# Reading a minibinder interface, side chain by side chain

The surface this binder covers is mostly helical, a stretch of nonpolar side chains mixed with charged ones and a short piece of loop. It belongs to a colicin immunity domain-containing protein from Streptomyces phaeochromogenes, and the sequence shown may be just one domain of that protein.

Target: MVPSVYFVLLEIFTERRITADEFESLYLFAFKNDREFHGEQVYGILNALFADVDAYCGDDSLFGPGDLGPDALRAAGERALGSLRNLEQRDV

Starting binder: SRKLLKALLKDAFQLMIIFAYLLVEYAGVGLEEVDEVLAELREDYKKGDAKSLAKKAKKFIKKVKGNIEGIEELREIAEEIEEVVEEIEEN

The predicted pose of the binder on its target:
Amino acid sequence: MVPSVYFVLLEIFTERRITADEFESLYLFAFKNDREFHGEQVYGILNALFADVDAYCGDDSLFGPGDLGPDALRAAGERALGSLRNLEQRDV
Amino acid sequence: SRKLLKALLKDAFQLMIIFAYLLVEYAGVGLEEVDEVLAELREDYKKGDAKSLAKKAKKFIKKVKGNIEGIEELREIAEEIEEVVEEIEEN
Repeated sequence: MVPSVYFVLLEIFTERRITADEFESLYLFAFKNDREFHGEQVYGILNALFADVDAYCGDDSLFGPGDLGPDALRAAGERALGSLRNLEQRDV
Repeated sequence: SRKLLKALLKDAFQLMIIFAYLLVEYAGVGLEEVDEVLAELREDYKKGDAKSLAKKAKKFIKKVKGNIEGIEELREIAEEIEEVVEEIEEN
């Protein structure tokens, strides 16, 4: 089962209600304090998104090869949200 | 100290963002109301005004007490926010 906190964060980020800098901080906060057991597929999605958050650089003066900008991070968030929604719709 | 108060301010603000949007999704609180409250808290956060932010957070939690009744996860987050608010008020 996917915790509602991640759905909410991804929804408000992809809808542009929070900035990429805010999403980075909030995602790290939620992920760091996450004490719930996730299934392997959910955990894989959250870890892949964590790697994208880790690659995010909001400071243009420090931006370099391999970094993600705000739009690229939002695209990664959209992919993660879609993947989590697909798992929740699973009926096997 | 000032370092502790800054950390508490950040914690309170982050928890309030999460709490407020969970209220929209699961507890019937309106998006416009949440956006307005969070805009006020963002201003307090930018100014580093932890006591003003704590006061507004406390007021909002009281206002939505009915909305979170029976939703354990939301009540737990509200309690966590109230603990941080209490620490801000003590410093």

The binder is a 91-residue helical miniprotein that meets the target with helices 1 and 2. Each candidate changes the working design, the best so far, and is compared with it. All structures and outcomes here come from computation, with nothing measured at the bench.

## 1. L22Q + R42E

Problem: What happens with a polar residue in helix 1 and a reversed charge in helix 2?

Solution: The candidate is predicted to bind worse, with no reliable placement on the target. Binder Leu22 rested against target Ser4, Val5 and Val8, while binder Arg42 formed a salt bridge with target Glu22. Glutamine is less suited to valines, and glutamate could repel Glu22, so either change may be responsible.

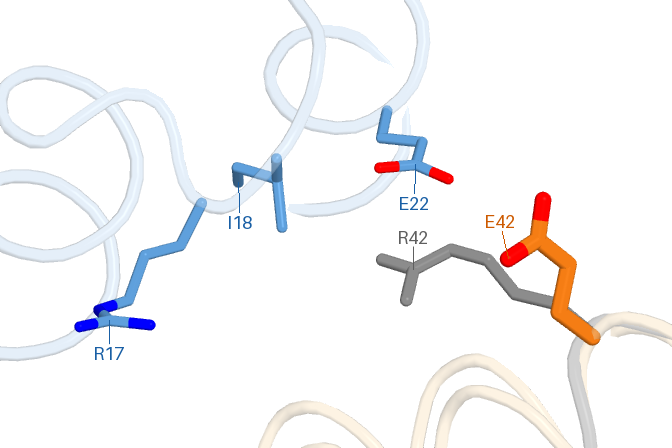
R42E, overlaid on the earlier pose near target Arg17, Ile18 and Glu22, with the old side chain gray, the new one orange and target residues blue. These views use one predicted model apiece and draw its polar contacts as dashes; the text follows the consensus of the predictions, so the two can differ.

## 2. L15M + Y26L + R42W

Problem: How do three hydrophobic replacements across helices 1 and 2 fare?

Solution: Predicted binding is worse, and the pose is uncertain. Binder Leu15 lay against target Phe29, and binder Tyr26 against target Ser4. Tryptophan cannot reproduce Arg42's salt bridge, a plausible cost, though the other changes may contribute.

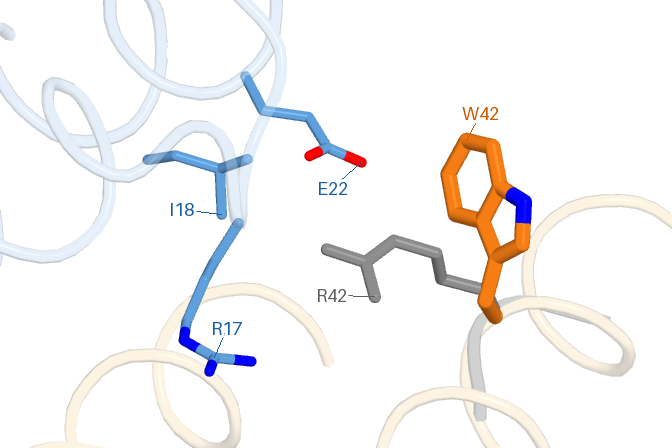
R42W, overlaid on the earlier pose beside target Arg17, Ile18 and Glu22.

## 3. I17M + Y21S

Problem: What do a flexible methionine and a small serine do in helix 1?

Solution: This pair is predicted to bind worse and yields no dependable pose. Binder Ile17 touched target Leu26, and binder Tyr21 lay against target Ile12 and Arg17. Serine probably cannot fill the ring's space, but its effect is not separated from methionine's.

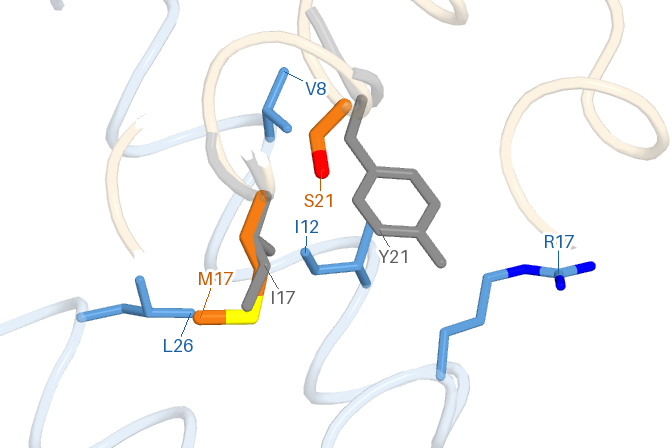
Y21S + I17M on the earlier pose, with target Val8, Ile12, Arg17 and Leu26.

## 4. L31I + R42H

Problem: How does helix 2 respond to a leucine isomer and a histidine?

Solution: The prediction is for worse binding, without a clear docking position. Binder Leu31 leaned on target Arg17, and isoleucine keeps its size. Histidine looks the likelier cost: shorter than arginine and mostly neutral, it is a poor salt-bridge partner for target Glu22.

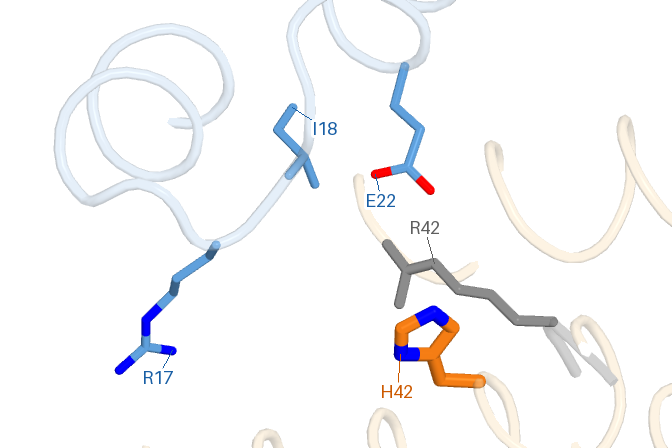
R42H near target Arg17, Ile18 and Glu22.

## 5. I77L

Problem: Does moving a side-chain branch in helix 4 matter?

Solution: Predicted binding stays about the same. Neither residue keeps in contact with the target, and their chemistry is similar. The starting binder remains the working design.

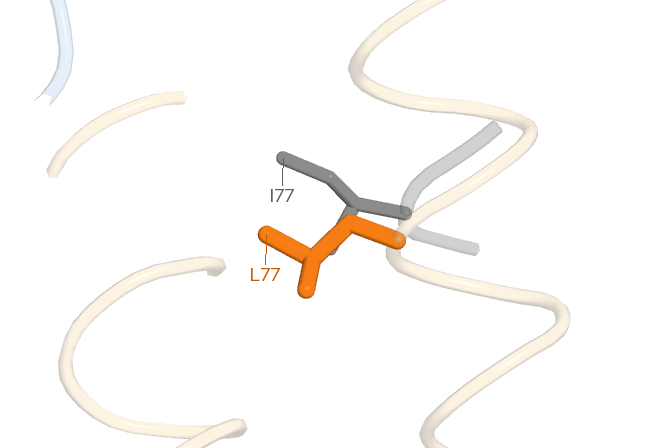
I77L, with no target residue close enough to draw.

## 6. L38V

Problem: What comes of a smaller hydrophobic residue in helix 2?

Solution: L38V is predicted to bind better and enters the working design. Neither leucine nor valine steadily touches the target here, so direct contacts do not explain the gain. A shift in the binder's own packing is one possibility.

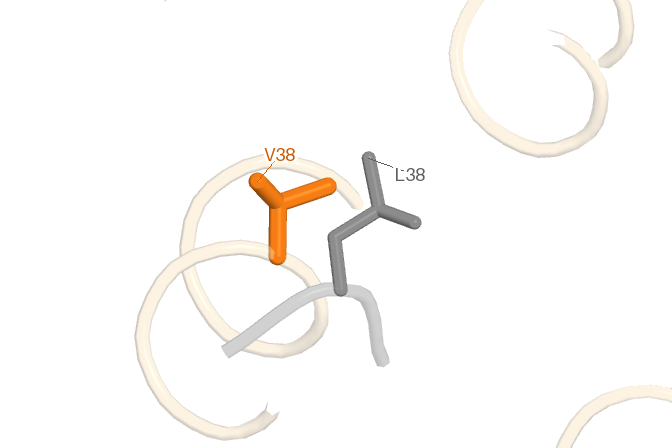
L38V, with no target residue within drawing range.

## 7. Y21D + L31E

Problem: What is the effect of adding an acid to each of helices 1 and 2?

Solution: The candidate is predicted to bind far worse, and its position is unresolved. Binder Tyr21 and Leu31 both lay against target Arg17, with Tyr21 also covering Ile12. Acids might seem natural partners for arginine, but the result suggests that nonpolar contact matters more at one or both positions.

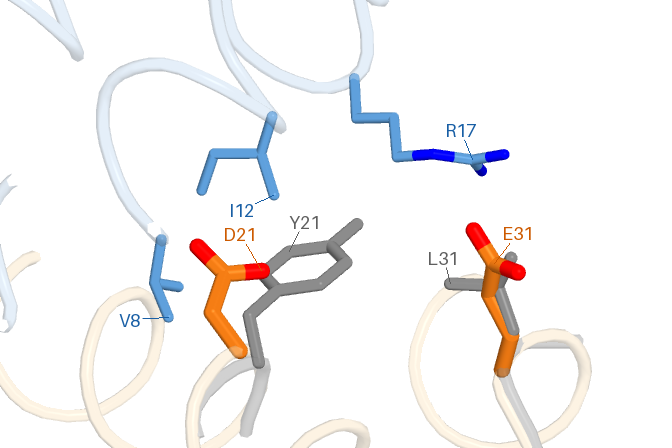
Y21D + L31E on the earlier pose, with target Val8, Ile12 and Arg17.

## 8. L22M

Problem: How does an unbranched side chain compare with leucine in helix 1?

Solution: There is little difference in predicted binding, and the change is not kept. In the working design, binder Leu22 sits against target Val8. Methionine, similarly sized and nonpolar, does the same.

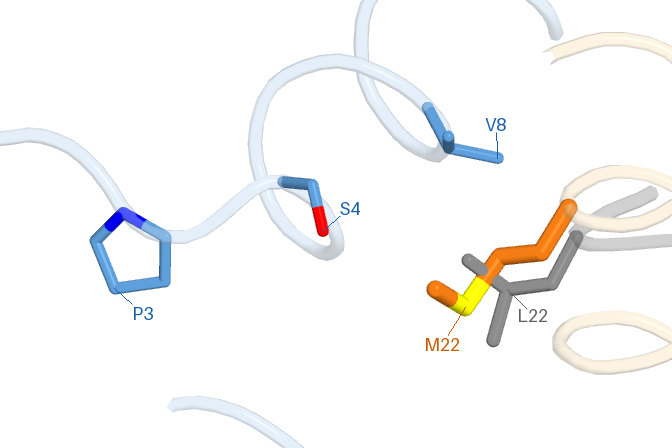
L22M beside target Pro3, Ser4 and Val8.

## 9. F13Y + R42Q

Problem: What follows from an added hydroxyl in helix 1 and a neutral amide in helix 2?

Solution: Far worse binding is predicted, with no trustworthy pose. Binder Phe13 lay against target Glu22, while binder Arg42 paired with that glutamate and hydrogen-bonded to the backbone of target Arg17. Glutamine lacks arginine's charge and reach, which may explain the loss, although tyrosine could share the blame.

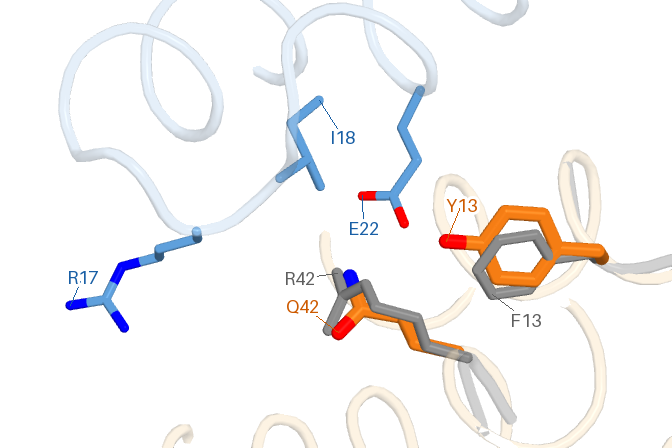
R42Q + F13Y on the earlier pose, near target Arg17, Ile18 and Glu22.

## 10. R42S + E73R

Problem: What if helix 2 loses an arginine and helix 4 gains one?

Solution: This candidate is predicted to bind far worse and finds no settled orientation. Serine is probably too short for binder Arg42's bonds to target Glu22 and the Arg17 backbone. Binder Glu73 had no lasting target contact, and its share of the loss is unknown.

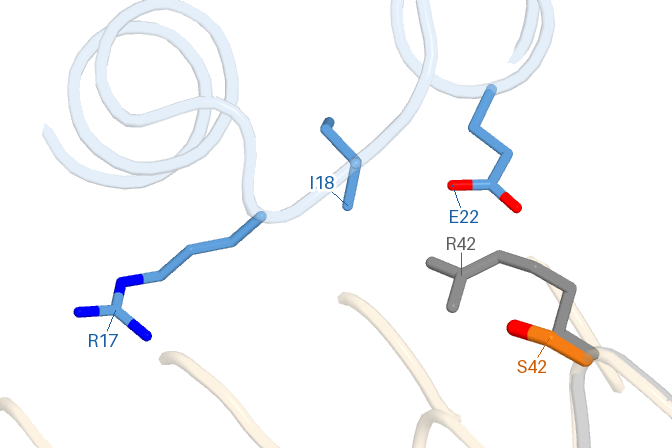
R42S, overlaid on the earlier pose by target Arg17, Ile18 and Glu22.

## 11. E40S + R75E

Problem: How do a removed charge in helix 2 and a reversed one in helix 4 play out?

Solution: They are predicted to make binding worse, leaving the pose in doubt. Neither binder Glu40 nor Arg75 consistently touched the target, so the contacts offer no explanation.

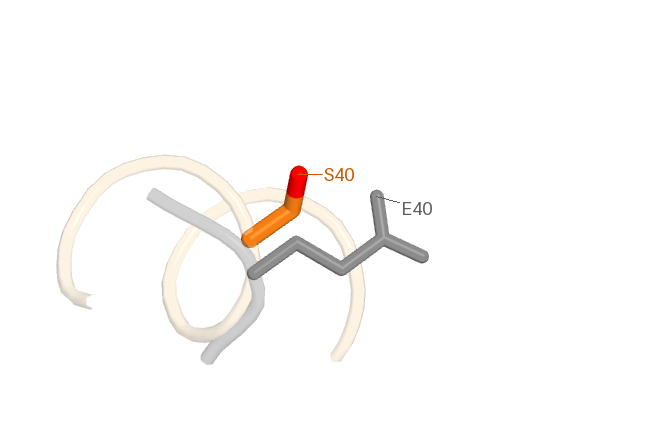
E40S, with no target residue near enough to show.

## 12. R42G

Problem: What happens when position 42 in helix 2 has no side chain?

Solution: R42G alone is predicted to bind far worse, with no credible pose. Glycine can make neither the salt bridge to target Glu22 nor the side-chain hydrogen bond to the target Arg17 backbone. It can also loosen a helix, but every replacement tried here accompanies a loss, suggesting that arginine itself matters.

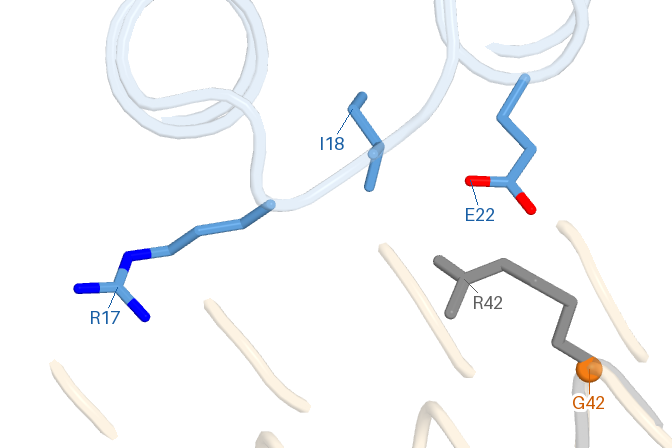
R42G on the earlier pose, alongside target Arg17, Ile18 and Glu22.

## 13. E25K + L31I

Problem: What does a charge reversal in helix 1 do alongside isoleucine in helix 2?

Solution: The pair is predicted to bind better, and both changes carry forward. Binder Glu25 sat near the like-charged target Glu11, whereas Lys25 forms a salt bridge with it and lies along target Val8. Binder Ile31 preserves the contact with target Arg17, and binder Arg42 gains packing against target Glu22. Turning repulsion into attraction is the likeliest explanation, though neither change is tested alone.

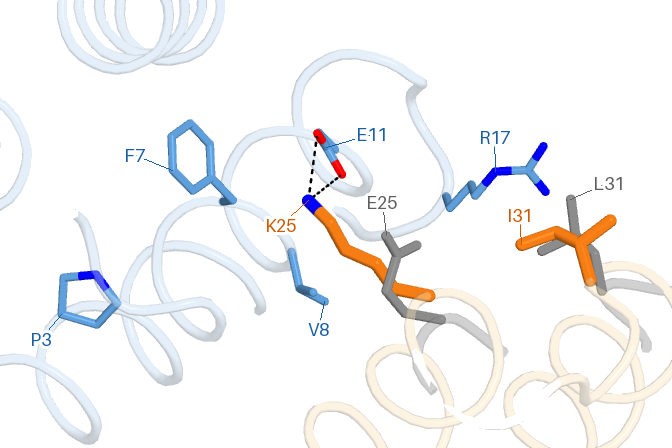
E25K + L31I with target Pro3, Phe7, Val8, Glu11 and Arg17.

## 14. Q14L + N67K

Problem: How does trading amides for leucine in helix 1 and lysine in helix 3 turn out?

Solution: Predicted binding is better, and the working design takes both. Binder Gln14 hydrogen-bonded to the backbone of target Ser25 and touched Leu26 and Phe29. Leu14 gives up that bond and nestles against target Ser25 and Leu26. A nonpolar side chain may suit this patch better, but an indirect effect from binder position 67, which has no stable target contact before or after, remains possible.

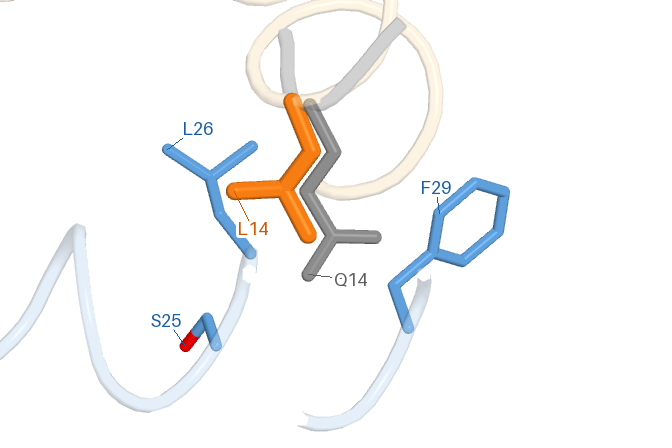
Q14L against target Ser25, Leu26 and Phe29.

## 15. I18F + D35Y

Problem: What do new aromatic rings in helices 1 and 2 bring?

Solution: The predicted result is far worse binding and an undetermined pose. Binder Ile18 fitted against target Leu26 and Phe29, where phenylalanine may be too bulky. Tyrosine also removes the charge binder Asp35 used in its salt bridge with target Arg17. Either could account for the drop.

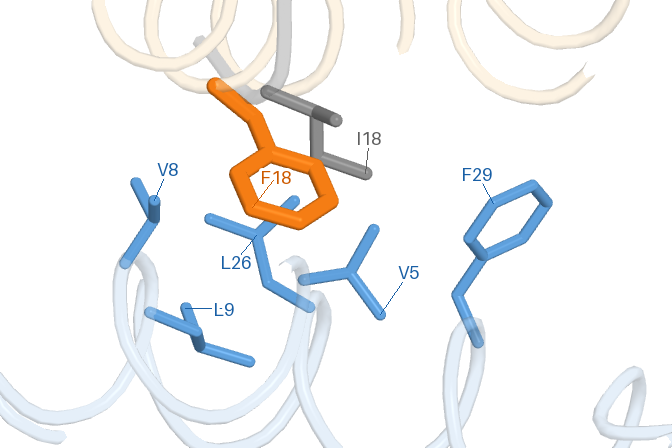
I18F among target Val5, Val8, Leu9, Leu26 and Phe29.

## 16. L22M + K55E

Problem: How does methionine in helix 1 fare when paired with a charge reversal in helix 3?

Solution: Together they are predicted to bind better, and both are kept. Binder Met22 touches target Val8 as leucine did, position 55 makes no regular target contact, and binder Tyr26 loses a hydrogen bond to target Ser4. These contacts do not explain the gain. L22M alone made little difference earlier, which hints at K55E, but the working design has since changed.

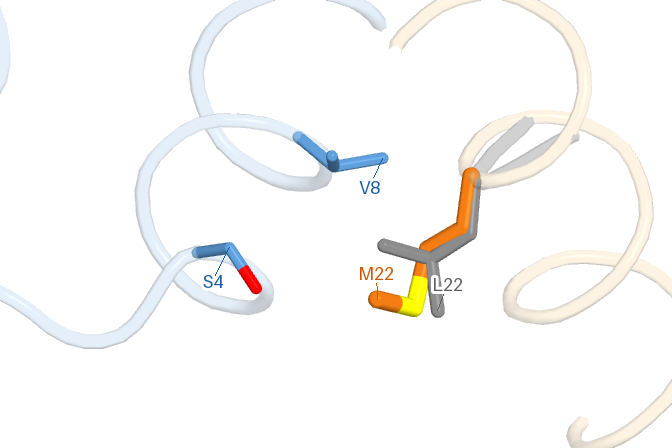
L22M next to target Ser4 and Val8.

## 17. K10R + K25H

Problem: What happens when lysines in helix 1 become arginine and histidine?

Solution: The candidate is predicted to bind worse. Binder position 10 only grazes target Ser25 either way. Binder His25 keeps the contact with target Val8 and adds Phe7, but offers target Glu11 a hydrogen bond in place of lysine's salt bridge. The charge pair may be worth more than the extra packing.

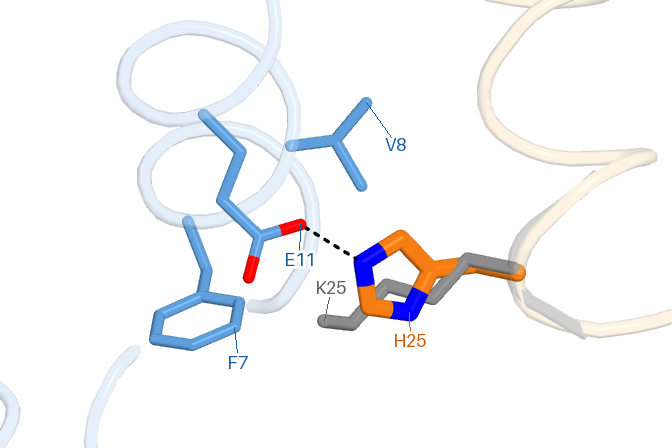
K25H with target Phe7, Val8 and Glu11.

## 18. F13W + V34A + N91Q

Problem: What comes of a larger ring in helix 1, a smaller residue in helix 2 and a longer amide at the C-terminus?

Solution: This combination is predicted to bind better and is adopted. Binder Trp13 only brushes target Glu22, against which phenylalanine had packed, and binder positions 34 and 91 have no persistent target contact before or after. Elsewhere, binder Glu73 gains a hydrogen bond to target Ser4. The binder may settle slightly differently, but no single change can be credited.

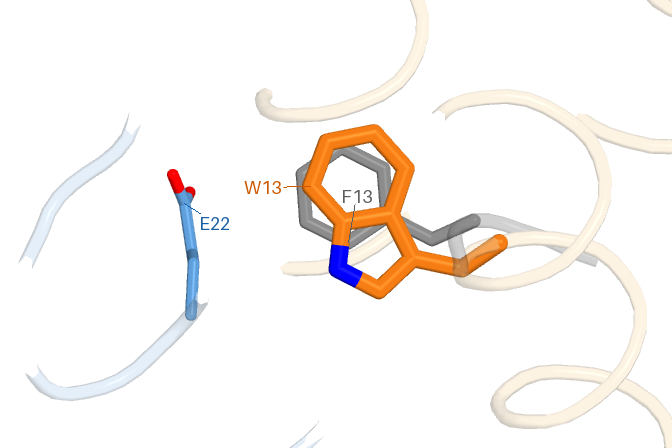
F13W near target Glu22.

## What this target wants

Candidate 18 is the best design overall. It is predicted to bind far better than the start, with a confidently modelled interface, and carries F13W + Q14L + L22M + E25K + L31I + V34A + L38V + K55E + N67K + N91Q.

Final binder: SRKLLKALLKDAWLLMIIFAYMLVKYAGVGIEEADEVVAELREDYKKGDAKSLAEKAKKFIKKVKGKIEGIEELREIAEEIEEVVEEIEEQ

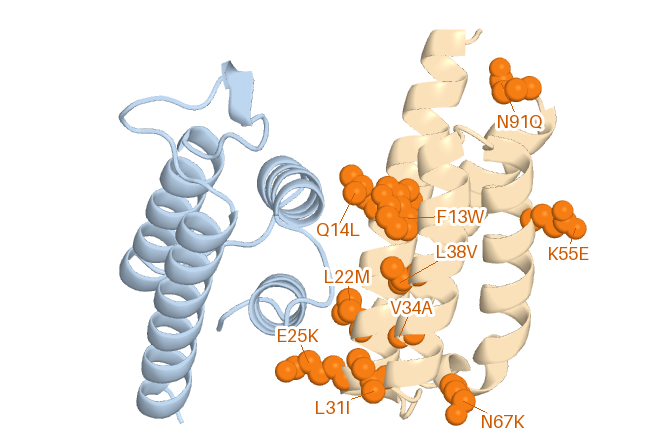
The whole final complex, with the target pale blue, the binder pale orange and side chains that differ from the start as orange spheres.

The predictions favor a largely nonpolar face on helix 1. Binder Leu14, Leu15, Ile17 and Ile18 together cover target Leu26 and Phe29, with Ile18 also reaching Val5. Binder Tyr21 lies against target Ile12 and Arg17, and either leucine or methionine at binder position 22 suits target Val8. Binder Tyr26 and Glu73 meet target Ser4.

Around that face, they favor matched charges: binder Arg42 for target Glu22, binder Lys25 for target Glu11, and binder Asp35 for target Arg17, which also takes nonpolar contact from binder Ile31. The evidence is most direct for Arg42.

They disfavor replacing that arginine and, more tentatively because the changes came in combinations, small or polar substitutes at binder positions 21 and 22, a ring at 18 or 35, and an acid or histidine at 25. Acids at 21 and 31 together are also best avoided, even with the target's arginine next door.